Biochemist: The target is a DUF1768 domain-containing protein: MKVIHFYSENADYGCFSNFSLHPIVIDGVTYPTTEHYFQAQKFIDKKIIKKVINTKKPIDAAKLGRNRDFPLRKGWESMKDEVMLKAIRAKVAQHSEVKEMLLTTENAILVEHTENDHYWGDGGDGSGKNRLGKILMKVRDEWNSK

The starting binder is an antibody Fv: VH: QVQLQESGPGLVKPSETLSLTCTVSGFEVSFYGLHWVRQAPGKGLEWLGVISVGGSGRYNTPFTSRLTISVDTSKNQFSLKLSSVTAADTAVYYCARFHPVNQSHWGQGTLVTVSS VL: EIVLTQSPDFQSVTPKEKVTITCRASQSVDKSLHWYQQKPDQSPKLLIKVASELASGIPSRFSGSGSGTDFTLTINSLEAEDAATYYCQQRFSSQVTFGQGTKLEIK

Predicted complex (target, then binder):
């Protein structure tokens, strides 16, 4: 079974990164990247949501999402996988380049390879949960079963 | 069919700014990381930088103070500006799109000579 | 920065013989290692992608292997048109790097 590692939006398979510039439209709202969407969904306060969406770079959206001065949506930790799945579904559906790249990976195991994240990625050593890779593979399977 | 083509002056004076444009066809510049690579005469390939899909540039470390890569989506072009050039910047300059699964595409290259 | 070191720098080889070129990375690049062929006055041409996959239109006498830090390009029965300079390239990190190149000449 082939394993494909990805991480940086500027490297191989970079379009799988939430930092890649692939705007998504969800419920009539345009988000500059899936990172902007994900971080915005942490909050209920419309002013905070606007601040996140209006950041120019996805790293700035991520910094706002980690700001402990902003109250999180209740139940965020139980919602975050569904939020990420919705973002990835929108990105793949709305950007044919991303869909093409995803489908050409066939049945490979997709792994977000980073020491910086044990939940979304593999933790660098394979010990992480790799939830982003699993979501990408789930969306790939959804397109293949059509 | 994917194509990239470099254009710009072949001769640049020392201390001035080298400016090149890559015109692309068969894809839109906003959808890919787009790279500049150069090769001094008789030397190896040297990566200069990339403009990412998000529009931010990332440059090879020696060039961070002198290099700008930018994109013009309306013309389907991206460009390179290298300031304060010296004879050491004489090279063939290539624009390129890299892909992990599909072909990688390179321009034909354009020679830029830095000379008084 | 990930440094790629090729070996050898230069090799003079006889047609029909097997040629092996190595590329060593200063830290792991997994399989994000690509091989290019460049002939005089031409742009580089992709030979091998992701360590071992043959690029479209490339003859089967070319093959690649490796993962992590140690990679090999093999030409199993050298032909005259294979005289060129060969480069490895990594795209694992956001800082793309190339090896210094290996020049092959025909005896």
């Amino acid at each position: 079974m082939k394993v494909i590692h990805f991480y940086s939006e500027n490297a191989d398979y970079g379009c799988f990164s939430n930092f890649s510039l692939h705007p998504i439209v969800i419920d009539g709202v345009t988000y500059p990247t899936t990172e902007h969407y994900f971080q915005a969904q942490k909050f209920i306060d419309k002013k905070i949501i606007k601040k996140v969406i209006n950041t120019k770079k996805p790293i700035d959206a991520a910094k706002l999402g980690r700001n402990r001065d902003f109250p999180l949506r209740k139940g965020w930790e139980s919602m975050k996988d569904e939020v990420m799945l919705k973002a990835i579904r929108a990105k793949v559906a709305q950007h044919s380049e991303v869909k093409e790249m995803l489908l050409t990976t066939e049945n490979a195991i997709l792994v977000e390879h980073t020491e910086n994240d044990h939940y979304w990625g593999d933790g660098g050593d394979g010990s992480g949960k790799n939830r982003l890779g699993k979501i990408l593979m789930k969306v790939r399977d959804e397109w293949n079963s059509k | 069919q994917v194509q990239l083509q470099e254009s710009g002056p072949g001769l640049v004076k020392p201390s001035e700014t080298l400016s090149l444009t890559c015109t692309v066809s068969g894809f839109e510049v906003s959808f890919y990381g787009l790279h500049w690579v150069r090769q001094a005469p008789g030397k190896g390939l040297e990566w200069l930088g990339v403009i990412s899909v998000g529009g931010s540039g990332r440059y090879n470390t020696p060039f961070t103070s002198r290099l700008t890569i930018s994109v013009d989506t309306s013309k389907n072009q991206f460009s390179l500006k290298l300031s304060s050039v010296t004879a050491a910047d004489t090279a063939v300059y290539y624009c390129a799109r890299f892909h992990p699964v599909n072909q990688s595409h390179w321009g034909q290259g354009t020679l830029v000579t830095v000379s008084s | 920065e990930i440094v790629l070191t090729q070996s050898p720098d230069f090799q003079s080889v006889t047609p029909k013989e097997k040629v092996t070129i190595t590329c060593r990375a200063s830290q792991s690049v997994d399989k994000s290692l690509h091989w290019y062929q460049q002939k005089p006055d031409q742009s580089p041409k992709l030979l091998i992608k992701v360590a071992s996959e043959l690029a479209s239109g490339i003859p089967s006498r070319f093959s690649g292997s490796g993962s992590g830090t140690d990679f090999t390009l093999t030409i199993n029965s050298l032909e005259a048109e294979d005289a060129a300079t060969y480069y490895c390239q990594q795209r694992f990190s956001s800082q793309v790097t190339f090896g210094q190149g290996t020049k092959l000449e025909i005896k």

Where do they meet?

Structural biologist: All structures and binding effects here are computed, not measured. Numbering runs sequentially along each chain, without an antibody scheme.

Target Asp12, in a loop, forms hydrogen bonds with light Ser32 and His34, plus a salt bridge and a backbone hydrogen bond with light Arg91. Heavy His99, Pro100 and Val101 in CDR-H3 gather around target Met101, on a helix, and Pro100 also touches target Asp12. Heavy Tyr32, Val50 and Val53 rest against target Glu97, Asn10 and Leu21, respectively.

Biochemist: Taking that as the parent sequence, what verdict would you give heavy Val101Tyr?

Structural biologist: Unfavourable; predicted binding goes down. Valine sits against target Met101, whereas the tyrosine variant has no reliable placement on the target. The larger ring may be hard to fit beside that helix.

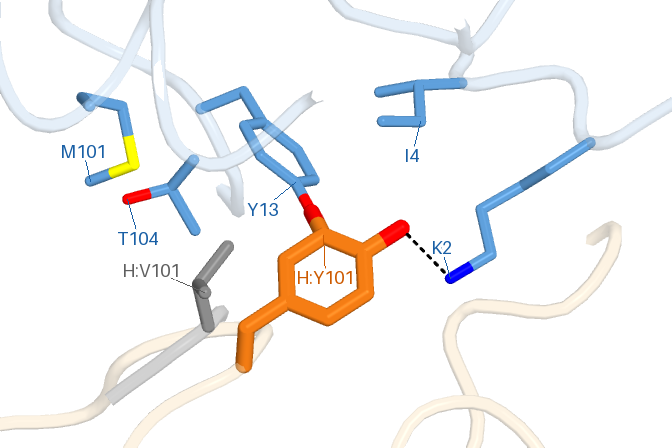
Heavy Val101Tyr near target Tyr13, Met101 and Thr104, with the old side chain gray, the new one orange and target residues blue. Only one of the repeated predictions is pictured each time, with dashes for its possible hydrogen bonds; a bond that most other predictions lack is treated as absent in the text.

Biochemist: Is light Ser94Arg a help, a hindrance, or neither?

Structural biologist: A predicted hindrance. This CDR-L3 serine only grazes target Ser8 and Asn10. A long, charged arginine might crowd that loop, though the variant's binding geometry is too uncertain to tell.

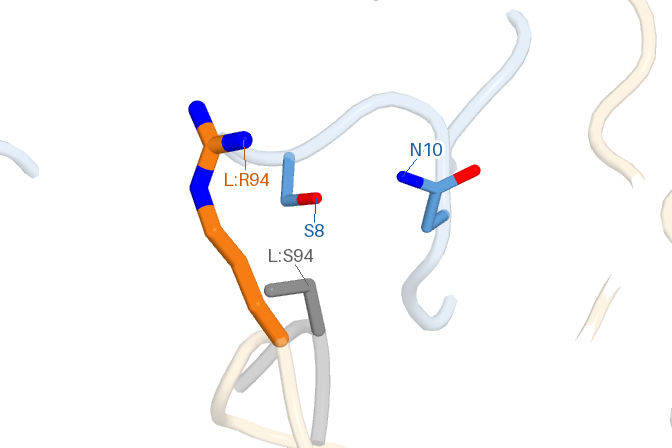
Light Ser94Arg laid onto the parent pose, beside target Ser8 and Asn10.

Biochemist: How does light Glu53Gln affect recognition of the target?

Structural biologist: Recognition is expected to suffer. The swap removes a negative charge from CDR-L2, but the glutamate has no consistent target contact and the variant cannot be placed reliably, so contacts don't explain the loss.

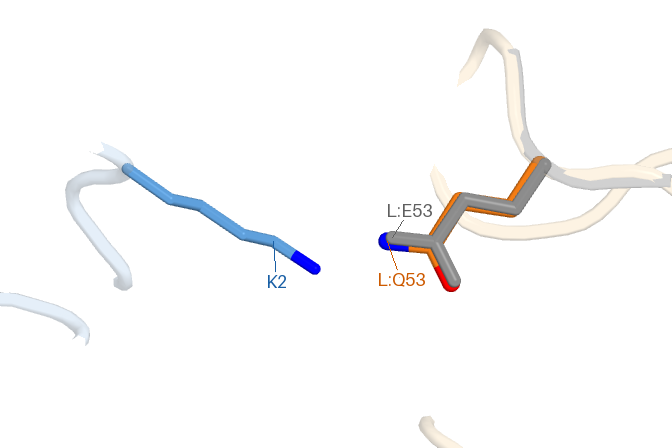
Light Glu53Gln overlaid on the parent pose, with target Lys2.

Biochemist: What is your verdict on heavy Tyr32Glu?

Structural biologist: Unfavourable; modelled binding drops. The CDR-H1 tyrosine lies against target Glu97, and no dependable arrangement emerges with glutamate. Replacing an aromatic ring with an acid beside another acid plausibly trades packing for repulsion.

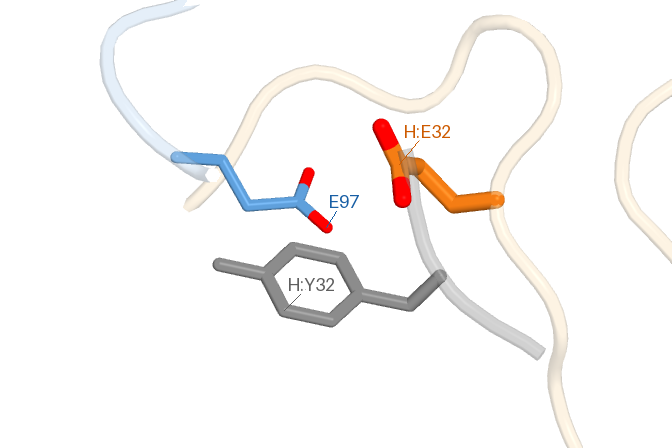
Heavy Tyr32Glu superimposed on the parent pose, beside target Glu97.

Biochemist: Does heavy Pro100Gln + light Arg91His + light Phe92Tyr help or hinder?

Structural biologist: It hinders predicted binding. In the parent sequence, the proline touches target Asp12 and Met101, the arginine pairs with Asp12, and the phenylalanine brushes target Ala11 and His113. The new contacts are uncertain. Histidine is shorter than arginine and mostly neutral, so a lost salt bridge is plausible, but no swap can be blamed individually.

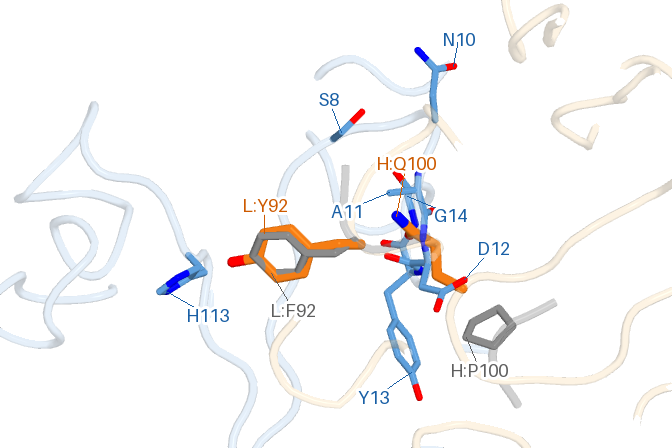
Heavy Pro100Gln and light Phe92Tyr laid onto the parent pose, near target Ala11, Asp12, Tyr13 and His113.

Biochemist: What happens to recognition with heavy Ser52Asn + light Asp30Asn + light Ser93Asn?

Structural biologist: It suffers in the prediction. The original residues only skim target Asn10, His5 and Ala11, respectively, and the variant lacks a trustworthy placement. Such faint contacts offer no clear explanation.

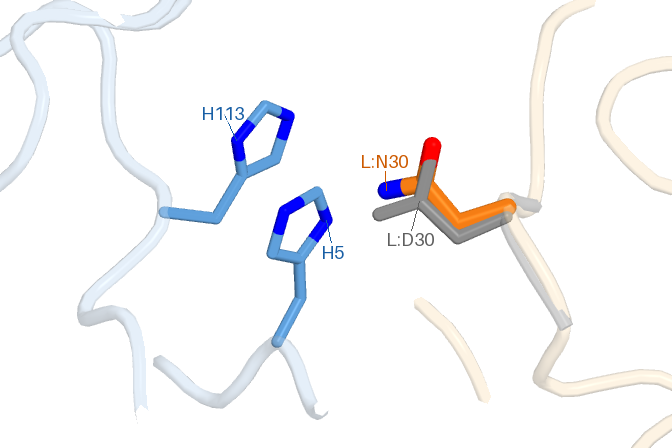
Light Asp30Asn overlaid on the parent pose, near target His5 and His113.

Biochemist: How would you judge heavy Tyr32Thr + heavy Ser52Ile + light Arg91Leu?

Structural biologist: Unfavourable; computed binding falls, and the bound arrangement is unclear. Threonine lacks the ring that meets target Glu97, isoleucine puts a hydrophobic group where serine grazes target Asn10, and leucine cannot form a salt bridge with target Asp12. Any of these could contribute. The starting design remains the parent sequence.

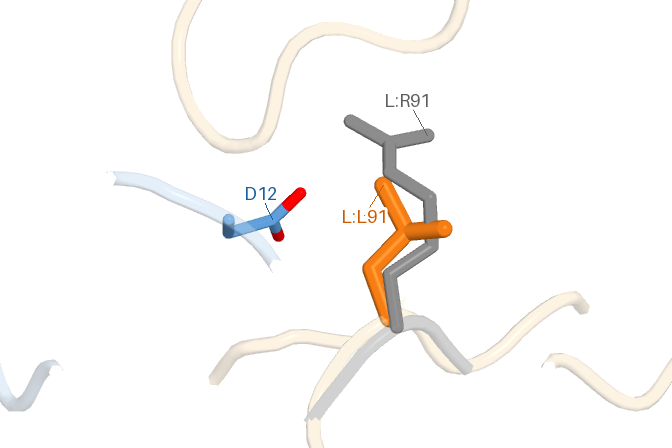
Light Arg91Leu superimposed on the parent pose, beside target Asp12.

Biochemist: Would you call heavy Val53Tyr a help, a hindrance, or neither?

Structural biologist: A predicted help. Tyrosine keeps this CDR-H2 position against target Leu21, perhaps covering the hydrophobic side chain better than valine does. Elsewhere, heavy Phe31 now touches target Glu97, and heavy Ser56 gains a hydrogen bond to target Glu9. The swap enters the parent sequence.

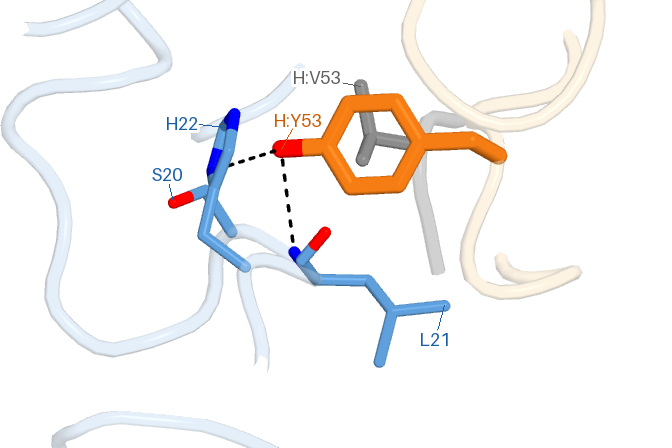
Heavy Val53Tyr with target Ser20, Leu21 and His22.

Biochemist: What does heavy Phe31Lys do to recognition?

Structural biologist: Predicted recognition looks essentially the same. In CDR-H1, ring packing against target Glu97 gives way to a salt bridge with it. Charged groups must shed water to pair, which may explain the even trade. The parent sequence keeps phenylalanine.

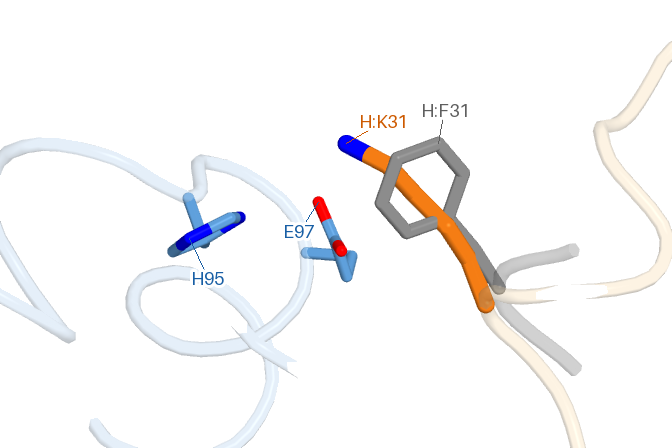
Heavy Phe31Lys with target His95 and Glu97.

Biochemist: What verdict would you give light Lys31Glu?

Structural biologist: Favourable; predicted binding goes up. The CDR-L1 lysine hardly reaches target Lys2, whereas glutamate settles against it and forms a salt bridge. Reversing the charge probably turns repulsion into attraction. This swap is carried forward.

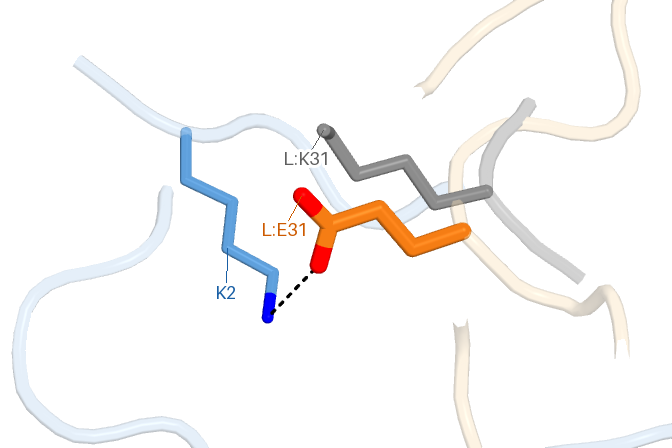
Light Lys31Glu beside target Lys2.

Biochemist: Is heavy Phe31Lys + heavy Gly33Leu + light Asp30His a help or a hindrance?

Structural biologist: A large help in the prediction, and all three join the parent sequence. Heavy Phe31, by now against target His22 and His95, becomes a lysine resting on target Glu97. Heavy Leu33 reaches target Asn10, where glycine has no stable contact. Light Asp30 hydrogen-bonds to the side chain and backbone of target His5; histidine instead lies against target His5 and His113, hydrogen-bonding to the latter.

The binder also shifts. Heavy Ser52 gains a hydrogen bond to target Asn10, and heavy Tyr53 leaves target Leu21 to touch Cys15 and hydrogen-bond to its backbone. The bond from heavy Ser56 to target Glu9 disappears, as does the salt bridge from light Glu31 to target Lys2. Better overall fit may outweigh those losses, but the credit belongs to the combination.

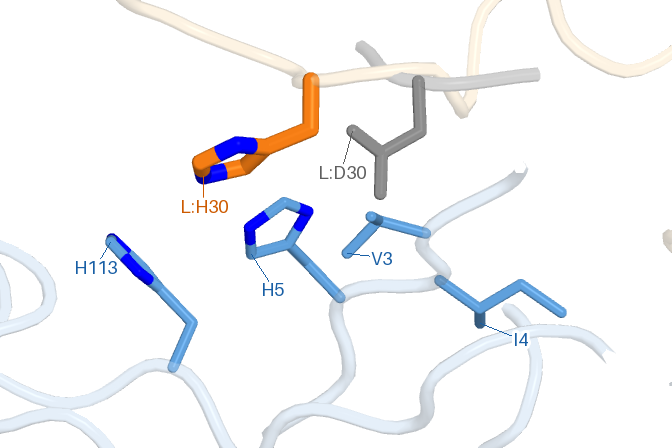
Light Asp30His with target Val3, Ile4, His5 and His113.

Biochemist: How does recognition respond to heavy Arg58Tyr?

Structural biologist: Modelled recognition improves, so the tyrosine is kept. Both side chains at this CDR-H2 position merely brush target Asn10, so direct contacts don't explain the gain. It may be indirect: heavy Tyr53 regains target Leu21 while losing its hydrogen bond to the backbone of target Cys15.

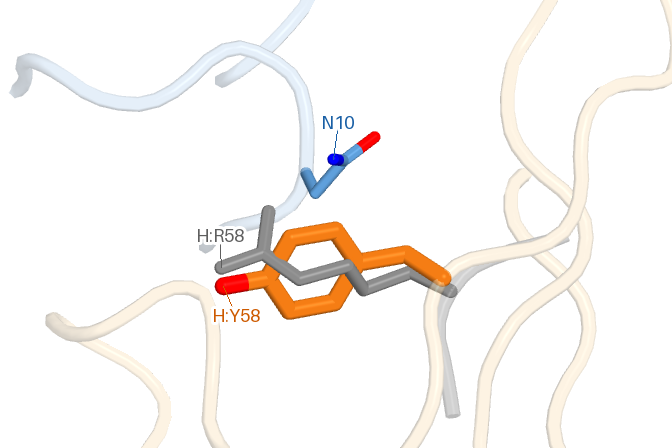
Heavy Arg58Tyr beside target Asn10.

Biochemist: And your verdict on heavy Lys31His + heavy Leu33Met + light Ser94Phe?

Structural biologist: Strongly unfavourable; predicted binding falls sharply. Histidine still meets target Glu97, methionine still meets target Asn10, and phenylalanine presses against Asn10 where serine only skims target Ser8, Asn10 and Ala11. The loop may be crowded, but these contacts neither explain so large a drop nor single out a swap.

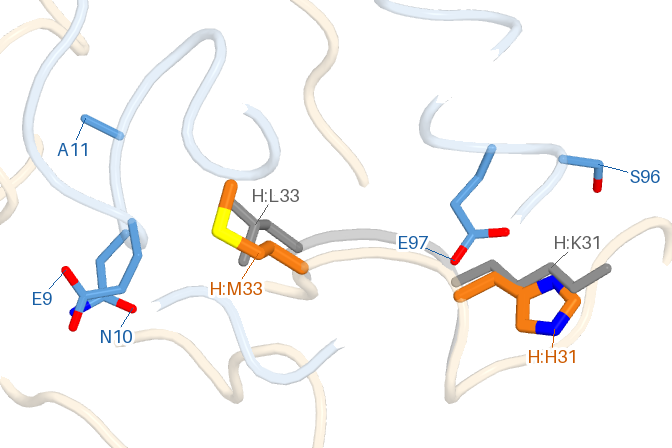
Heavy Leu33Met and Lys31His near target Glu9, Asn10, Ala11, Ser96 and Glu97.

Biochemist: Does light Ser93Leu help, hinder, or do neither?

Structural biologist: It is expected to hinder. Either residue in CDR-L3 makes only glancing contact with target Ala11. Elsewhere, heavy Lys31 gains a salt bridge to target Glu97, while heavy Asn102 and light Ser94 gain hydrogen bonds to target Glu100 and Ser8, respectively. The loss is unexplained, and shows that added contacts need not improve a design.

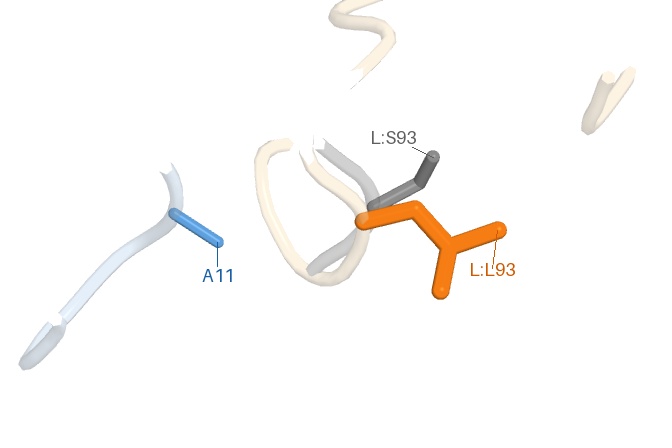
Light Ser93Leu beside target Ala11.

Biochemist: What is the effect of light Glu31Ser on recognition?

Structural biologist: Computed recognition is about the same. The glutamate now touches target Ile4 and hydrogen-bonds to the side chain and backbone of target His5, while serine makes no lasting contact. Those bonds may only just repay the cost of taking glutamate out of water. The parent sequence is unchanged.

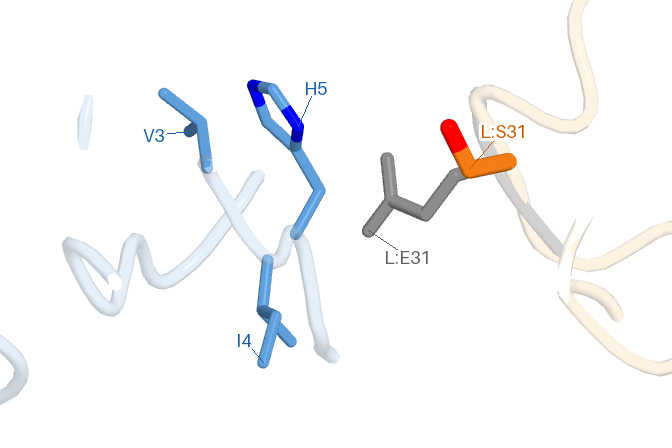
Light Glu31Ser with target Val3, Ile4 and His5.

Biochemist: Which design comes out best overall?

Structural biologist: The one carrying heavy Phe31Lys + Gly33Leu + Val53Tyr + Arg58Tyr and light Asp30His + Lys31Glu. It is predicted to bind far better than the start, with a confidently modelled interface.

Its sequence is: VH: QVQLQESGPGLVKPSETLSLTCTVSGFEVSKYLLHWVRQAPGKGLEWLGVISYGGSGYYNTPFTSRLTISVDTSKNQFSLKLSSVTAADTAVYYCARFHPVNQSHWGQGTLVTVSS VL: EIVLTQSPDFQSVTPKEKVTITCRASQSVHESLHWYQQKPDQSPKLLIKVASELASGIPSRFSGSGSGTDFTLTINSLEAEDAATYYCQQRFSSQVTFGQGTKLEIK

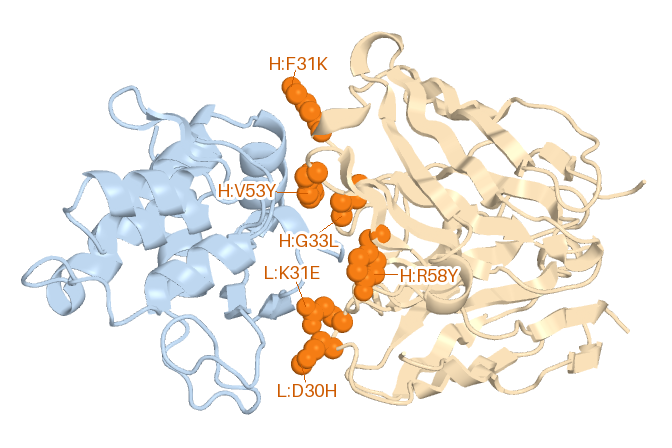
The whole final complex, with the target pale blue, the binder pale orange and side chains that differ from the start as orange spheres.

Biochemist: So what does this target want from a binder?

Structural biologist: The predictions favour keeping a positive charge and hydrogen-bond donors around target Asp12, supplied by light Arg91, Ser32 and His34. They also favour retaining heavy His99 and the compact Pro100 and Val101, which together cover target Tyr13, Met101 and Thr104.

Around that core, they favour an aromatic heavy Tyr53 against target Cys15, Ser20, Leu21 and His22, and tyrosine over arginine at heavy position 58. Heavy Lys31 at target Glu97, hydrophobic heavy Leu33 at target Asn10, and light His30 at target His5 and His113 are supported as a set. Light position 31 does better with glutamate than lysine, although serine serves about equally in the final setting.

They argue against tyrosine at heavy position 101, glutamate at heavy position 32, and larger replacements for light Ser93 and Ser94. They also disfavour neutralising light Glu53, which pairs with target Lys2 in the final model.